Researcher: The target is an HTH psq-type domain-containing protein, or possibly one domain of it: MESKYTKRYTEEFKRDAIALVDSSGKTVTAVARELGISSESLRGWYRKAKAERGEGTPGELSSAEREELKRLRRENREQQQTIEILKKATAFFVKENDR

The starting binder is a nanobody, numbered sequentially rather than by an antibody scheme: QVQLVESGGGSAQPGGSLRLSCAVSGSGFSIDNMGWFRQAPGKQRELVARIEVEDGRKNYADSVKGRFTISRDNGWNTVYLQSNSLKPEDSAVYYCNVITEDYETKEHSLYWGQGTQVTVSS

Predicted complex (target, then binder):
Amino acid sequence: MESKYTKRYTEEFKRDAIALVDSSGKTVTAVARELGISSESLRGWYRKAKAERGEGTPGELSSAEREELKRLRRENREQQQTIEILKKATAFFVKENDR
Amino acid sequence: QVQLVESGGGSAQPGGSLRLSCAVSGSGFSIDNMGWFRQAPGKQRELVARIEVEDGRKNYADSVKGRFTISRDNGWNTVYLQSNSLKPEDSAVYYCNVITEDYETKEHSLYWGQGTQVTVSS
């Protein structure tokens, strides 16, 4: 189902919207409302842009918080790898028990 | 490809009126919505009014409700802002804003006019 709520935007549109957030001092939600776009979409674009620049969000994390986030992300990746191993092992045992 | 031509700005006395217009030209797109933003010196650019082309739904900033009316001319792709009961705090550069959809790619693009000064004397 295609609807006007599944809108596609040019990269220039996204950059202009992000710049408006940065320059206005308004929240992402307020700017999205003014532009008539989804606040969830603008928030996603804004977060991505900040990450690519290596900048934190307003209200930046402390050094300790950044290290903990890095540790948690590494741990999450390791857990996902373990889950994939277990999925493969489970599939193997199901196949082996199939008559 | 998309060109916006603004007009109607200028000076007014408090309680007066101005009518802003913005004509959109070009080909290969449909207009999704049109509107007006404004920016006073030292202040943030803010929405004034927006009109959705498909259903005619209008949205106004609280500060202009009841005083400003947005409308459009279907045949000419022109949006108007009738600005009545003007106050000194309405003084700003007013920017036409248009969101288009390319009819082939379905991508939305955002365009701004050059801006027109509205000055309401105190």

Where does it sit?

Modeller: Its CDR3 runs along the target's Lys7–Thr10 loop, pairing backbone to backbone, and rests against helical Phe13. Its framework and CDR2 meet the target's Ser24, Lys26, Glu34 and Leu35. All structures and binding effects here are model predictions, and experiments might disagree.

Researcher: The first step combines R50G, I99V and L110I. Arg50 hydrogen-bonds to the backbone of target Glu34 and touches Leu35, while Ile99 and Leu110 lean on target Phe13. Stronger or weaker?

Modeller: Weaker, by prediction, with no reliable placement on the target. Losing the arginine and reshaping both Phe13 contacts could each contribute.

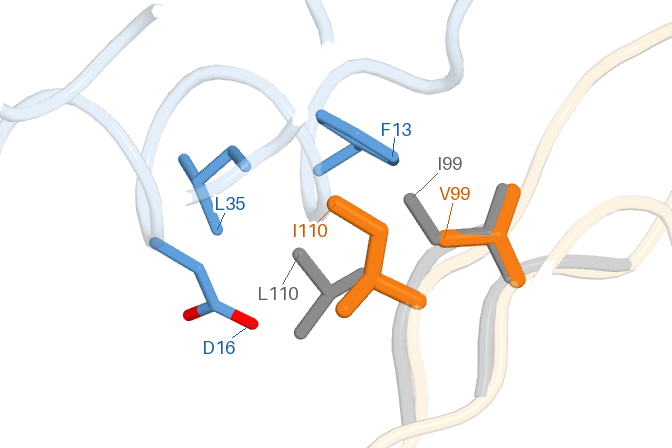
L110I and I99V overlaid on the earlier pose near target Phe13, Asp16 and Leu35, with old side chains gray, new ones orange and target residues blue. In every panel, a dashed line is a polar contact in that particular model; the text goes by what most predictions agree on, which may be fewer bonds.

Researcher: Should E54N with L110F be avoided? Glu54 has no lasting contact, and Leu110 meets target Phe13.

Modeller: Yes, predicted binding drops, and the pose becomes uncertain. A rigid ring may fit poorly at 110, though the mutations aren't separated.

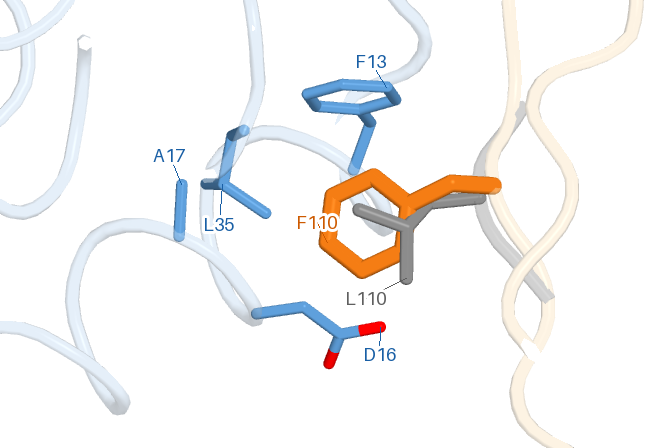
L110F overlaid on the earlier pose near target Phe13, Asp16, Ala17 and Leu35.

Researcher: Next come N33G, H108Q and S109G. Asn33 makes no steady contact, His108 lies against target Lys7 and Tyr9 and pairs with the loop backbone, and Ser109 grazes target Thr10 and Phe13. Does this beat the incumbent, our best design so far?

Modeller: No, it is predicted to be weaker, without a dependable pose. Removing the histidine ring and adding flexible glycines may loosen the binder's grip.

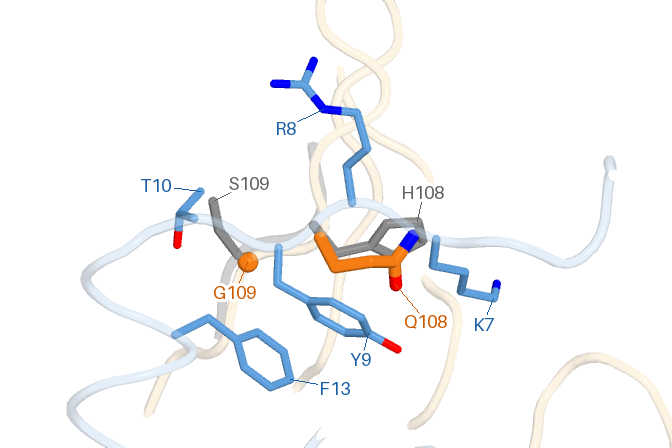
H108Q and S109G beside target Lys7–Thr10 and Phe13.

Researcher: How do Y103D and L110M affect the favourability of binding? Tyr103 has no regular partner, and Leu110 contacts only target Phe13.

Modeller: It goes up in the prediction, making this the incumbent. Met110 reaches target Phe13, Asp16, Ala17 and Leu35, and binder Glu107 now lies against target Arg8. Asp103 makes no steady contact, so the likelier cause is methionine's flexible, unbranched chain fitting between the helices.

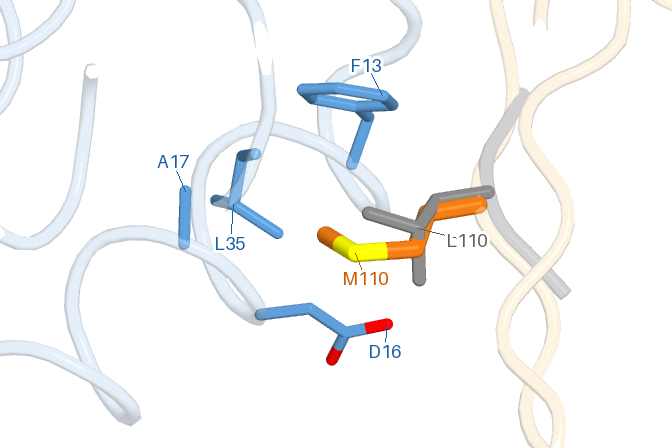
L110M among target Phe13, Asp16, Ala17 and Leu35.

Researcher: Do N33Y, H108L and S109G reduce affinity? Asn33 now brushes target Leu35, His108 holds the target loop, and Ser109 skims Thr10 and Phe13.

Modeller: Yes, modelled affinity decreases, and no convincing pose emerges. Leucine may be a poor substitute for histidine's flat, polar ring, but both His108 replacements so far come with S109G, which could also be responsible.

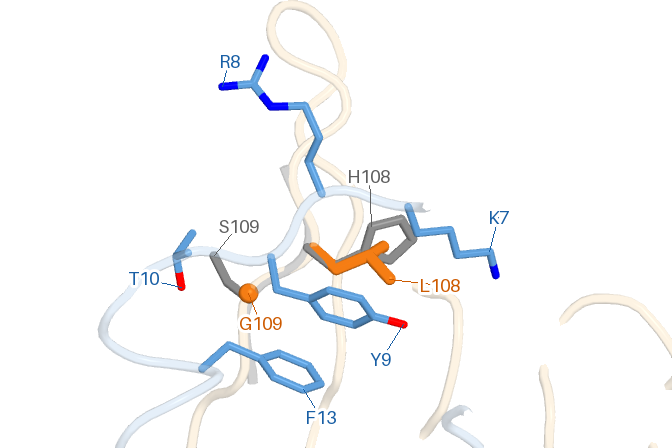
H108L and S109G beside target Lys7–Thr10 and Phe13.

Researcher: Is E107A neutral? Glu107 rests on target Arg8 and Thr10 and forms a salt bridge with Arg8.

Modeller: No, it is predicted to be detrimental, leaving the pose unresolved. Alanine lacks both charge and reach, and either loss might matter.

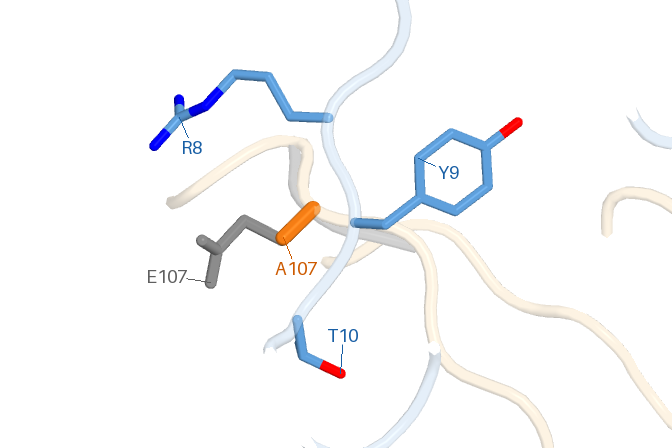
E107A overlaid on the earlier pose near target Arg8, Tyr9 and Thr10.

Researcher: Glu52 in CDR2 hardly reaches target Gly36. Would E52F bind more strongly or more weakly?

Modeller: More strongly, the model predicts, so it is carried forward. Phe52 covers target Leu35 and Gly36. Binder Asn33 gains a hydrogen bond to Leu35's backbone, Ile99 reaches Leu35, and Trp112 meets target Leu20. A ring probably suits this nonpolar patch better than a carboxylate, which is costly to bury.

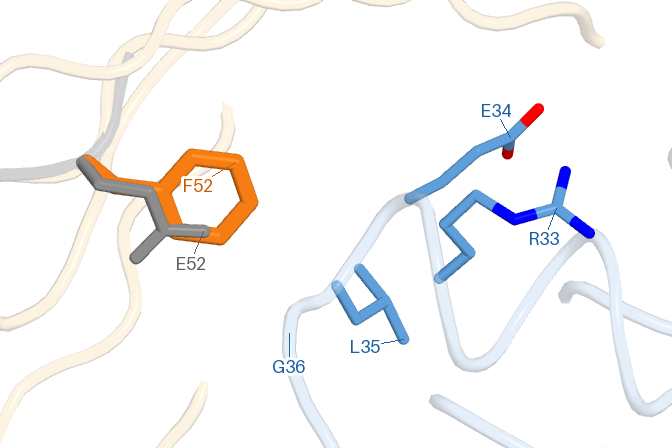
E52F beside target Arg33, Glu34, Leu35 and Gly36.

Researcher: Should we avoid R50K, E54D and E107L together? Arg50 contacts target Glu34 and Leu35, Glu54 has no partner, and Glu107 bridges to target Arg8.

Modeller: No, they boost predicted binding, and all three stay. Lys50 only grazes its target neighbours and Asp54 remains free, but Leu107 spans target Arg8, Tyr9 and Thr10. Alongside the alanine result, this suggests that bulk at 107 matters more than the salt bridge, although leucine's effect isn't isolated.

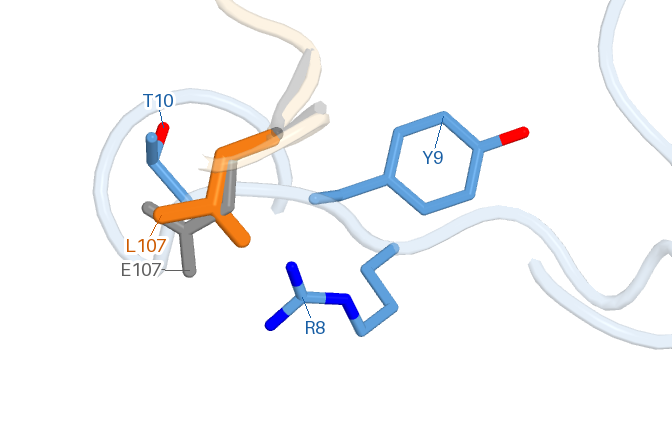
E107L against target Arg8, Tyr9 and Thr10.

Researcher: Glu101 makes no steady contact. Is E101R stronger than the incumbent?

Modeller: No, it is predicted to be about equivalent, so the incumbent stays. Arg101 forms a salt bridge with target Glu2, and binder His108 hydrogen-bonds to the same residue. Pairing charges near a chain end may barely repay the lost hydration and mobility.

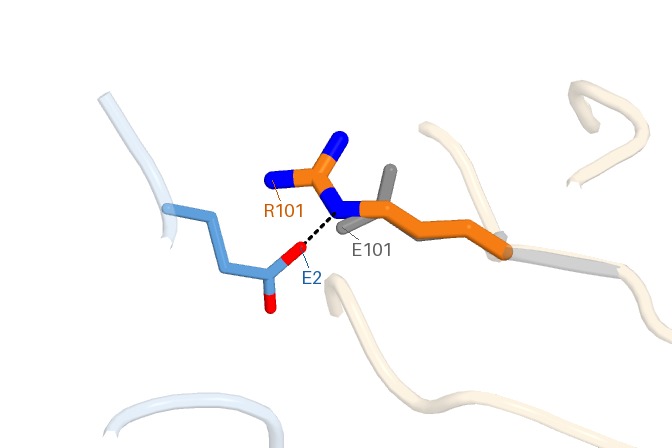
E101R beside target Glu2.

Researcher: What happens to favourability with V53S, E101R and S109D? Val53 and Glu101 lack partners, and Ser109 just brushes target Thr10 and Phe13.

Modeller: It rises in the model, and this becomes the incumbent. Asp109 hydrogen-bonds to target Thr10 despite the like charge of nearby Glu12. The Glu2 contacts reappear and binder Tyr111 meets target Arg74, while Phe52 loses its packing on target Gly36. Since E101R alone is neutral and Ser53 has no steady contact, Asp109 is the likeliest contributor.

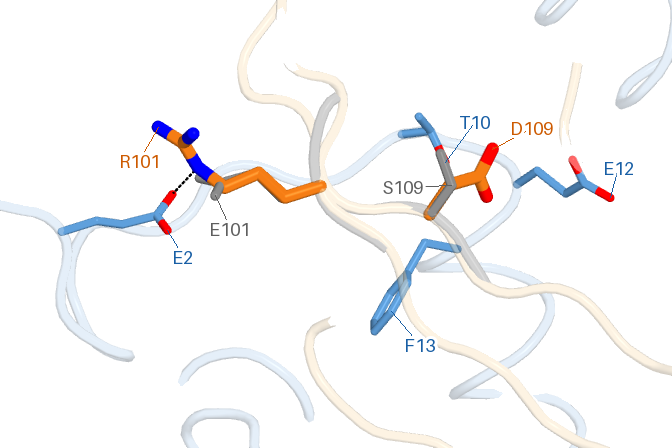
S109D and E101R near target Glu2, Thr10, Glu12 and Phe13.

Researcher: Do H108N, D109S and M110L reduce affinity? His108 holds target Glu2 and the loop, Asp109 bonds to target Thr10, and Met110 sits between the helices.

Modeller: Yes, predicted affinity falls sharply. Asn108 keeps the backbone pairing but loses target Glu2 and Lys7, Ser109 loses the Thr10 bond, and Leu110 misses target Asp16 and Ala17. Backbone pairing apparently cannot make up for those side chains.

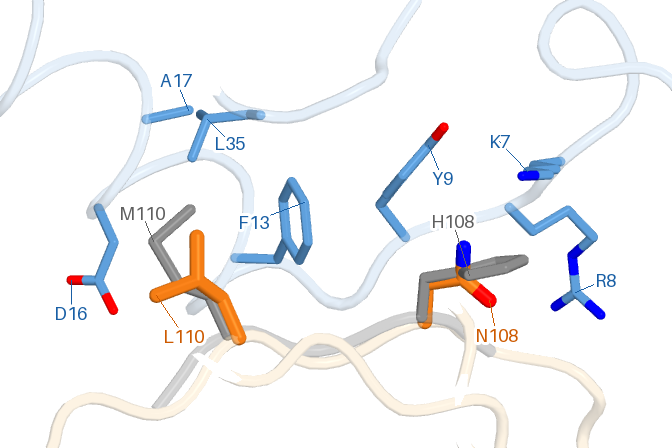
H108N and M110L near target Lys7–Tyr9, Phe13, Asp16, Ala17 and Leu35.

Researcher: Are T105V, K106S and Y111W neutral? Thr105's backbone bonds to target Arg8, Lys106 skims target Glu2 and Arg8, and Tyr111 rests on target Arg74.

Modeller: No, the set is computed to be detrimental. Val105 keeps the backbone bond and Ser106 still skims Arg8, but Trp111 finds no stable partner, and binder Arg101 loses its salt bridge. The larger ring may not fit where tyrosine does.

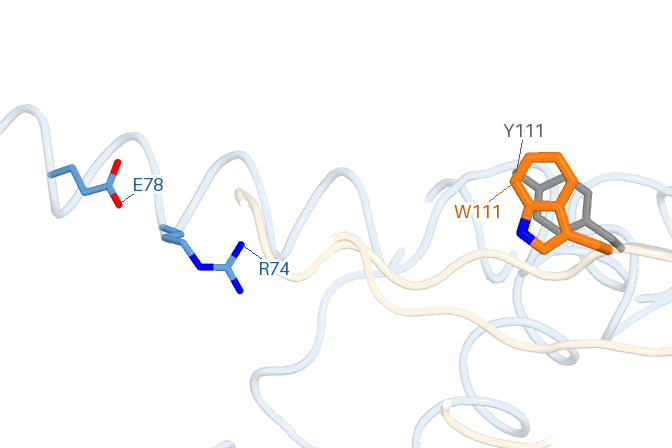
Y111W near target Arg74 and Glu78.

Researcher: Take L107D, D109M and M110V. Leu107 covers the target loop, Asp109 bonds to its Thr10, and Met110 meets its helices. Stronger or weaker?

Modeller: Far weaker in the prediction, with no trustworthy pose. Aspartate offers less nonpolar surface, methionine cannot replace a carboxylate's hydrogen bond, and valine is short, so all three may hurt.

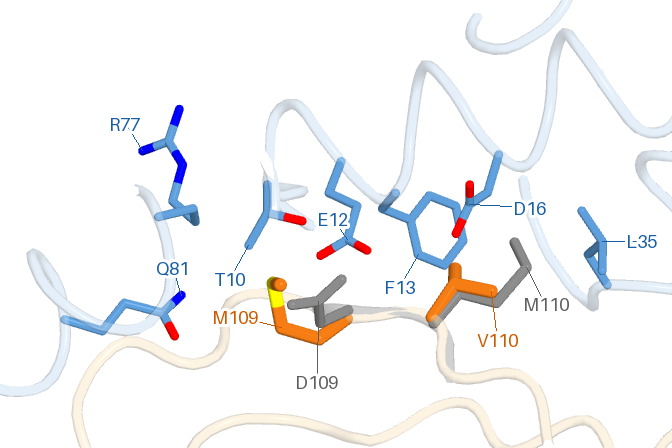
M110V and D109M overlaid on the earlier pose near target Thr10, Glu12, Phe13, Asp16 and Leu35.

Researcher: Should N97L with D109W be avoided? Asn97 grazes target Leu35, and Asp109 hydrogen-bonds to target Thr10.

Modeller: Yes, predicted binding drops steeply. Leu97 still only grazes Leu35, and Trp109 touches Thr10 without the bond. Contacts with target Glu2 weaken too, and gains elsewhere, including binder Asp32's salt bridge to target Lys7, don't compensate. Bulk seems no substitute for the polar contact.

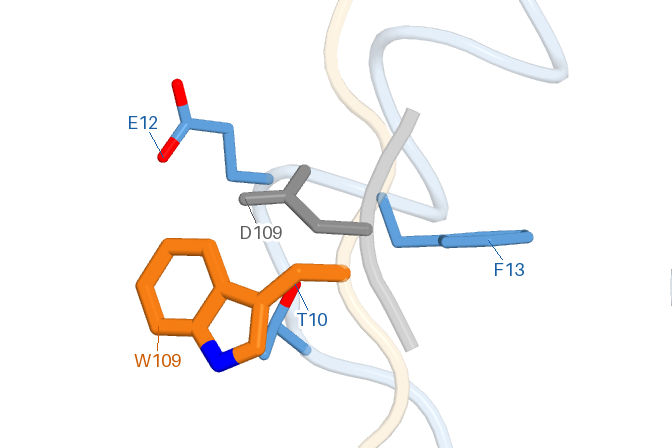
D109W near target Thr10, Glu12 and Phe13.

Researcher: Does L107G with D109N beat the incumbent? Leu107 spans target Arg8 to Thr10, and Asp109 bonds to Thr10.

Modeller: No, it is predicted to be much weaker. Gly107 scarcely reaches Arg8, and Asn109 loses the hydrogen bond despite its similar shape. Aspartate's charge may matter, though removing leucine could also explain the drop.

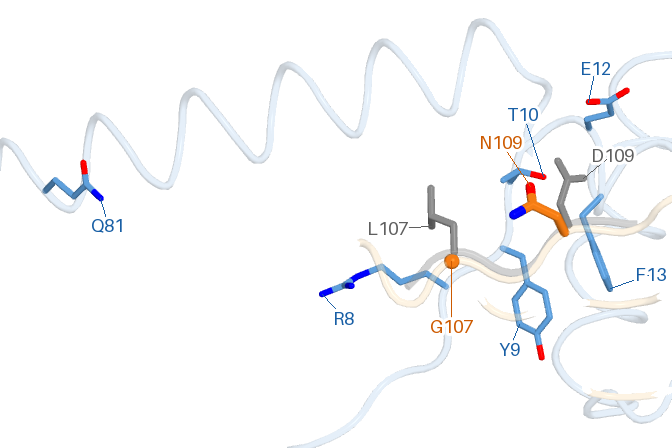
D109N and L107G near target Arg8–Thr10, Glu12 and Phe13.

Researcher: How do D32S, H108D and Y111P affect favourability? Asp32 brushes target Lys7, His108 holds target Glu2 and the loop, and Tyr111 lies on target Arg74.

Modeller: Computed favourability falls a long way, and the binder has no clear placement. Asp108 might repel target Glu2, while proline removes an aromatic contact and constrains the backbone.

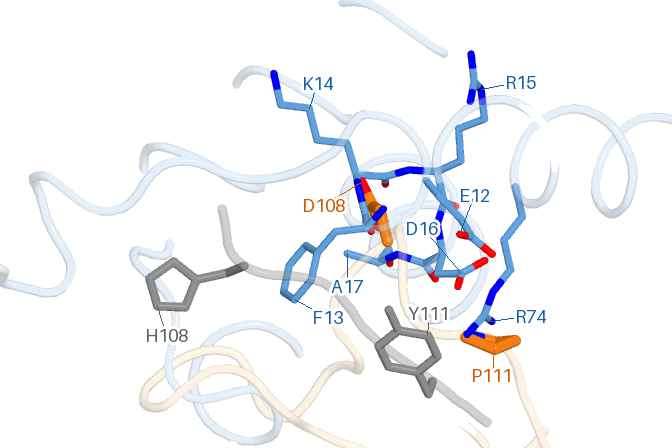
H108D and Y111P overlaid on the earlier pose near target Glu12–Ala17 and Arg74.

Researcher: Do N97Q, E104K and D109P reduce affinity? Asn97 and Glu104 lightly touch target Leu35 and Ile85 respectively, and Asp109 bonds to target Thr10.

Modeller: Yes, expected affinity decreases greatly. Gln97 changes little, Lys104 has no lasting contact, and Pro109 touches Thr10 without bonding. Binder Leu107 also loses target Tyr9, so proline may distort this stretch.

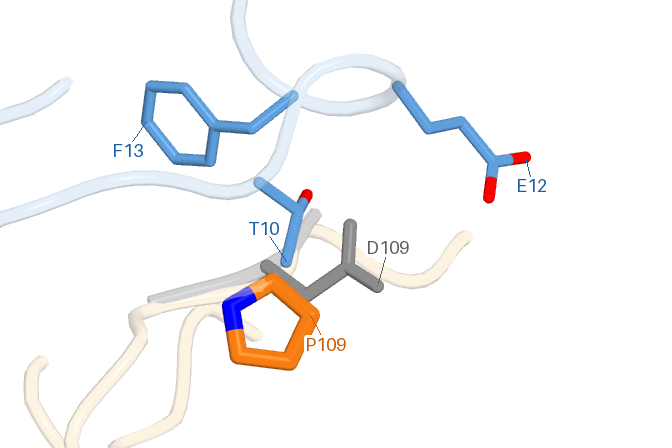
D109P near target Thr10, Glu12 and Phe13.

Researcher: Are D32E, I99P and Y111V neutral? Asp32 skims target Lys7, Ile99 contacts target Phe13 and Leu35, and Tyr111 meets target Arg74.

Modeller: No, they are predicted to be highly detrimental, and the pose is unreliable. Proline may disrupt the base of CDR3, and valine may be too short to reach Arg74.

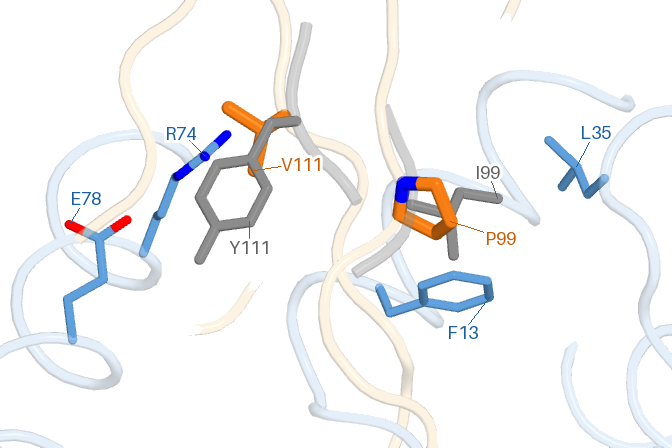
I99P and Y111V overlaid on the earlier pose near target Phe13, Leu35, Arg74 and Glu78.

Researcher: Which design is best overall?

Modeller: The one carrying R50K, E52F, V53S, E54D, E101R, Y103D, E107L, S109D and L110M. It is predicted to bind far better than the start, with moderate confidence in its interface.

Its sequence is: QVQLVESGGGSAQPGGSLRLSCAVSGSGFSIDNMGWFRQAPGKQRELVAKIFSDDGRKNYADSVKGRFTISRDNGWNTVYLQSNSLKPEDSAVYYCNVITRDDETKLHDMYWGQGTQVTVSS

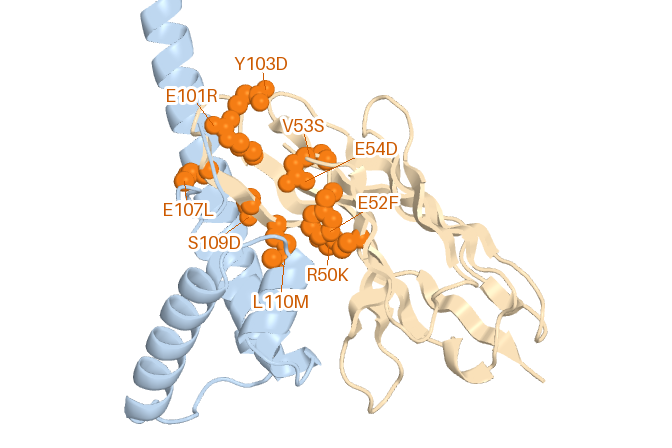
The final complex, with the target pale blue, the binder pale orange and side chains that differ from the start as orange spheres.

Researcher: What does this target want from a binder?

Modeller: The predictions favor a CDR3 that pairs with the backbone of the target's Arg8–Thr10 loop, with leucine's bulk at binder position 107, histidine at 108 and aspartate at 109 bonding to Thr10. They favor nonpolar side chains around target Phe13 and Leu35, namely flexible Met110 and Ile99, along with Tyr111 against target Arg74. Phenylalanine at 52 helps on its own, although its direct contact later fades, whereas the salt bridge to target Glu2 adds little alone.

They disfavor tiny residues at 107, replacing His108 or Asp109, branched or aromatic residues at 110, and glycine or proline at these CDR3 contacts. Most of those mutations come in combinations, so the case for the whole pattern is firmer than for any one position.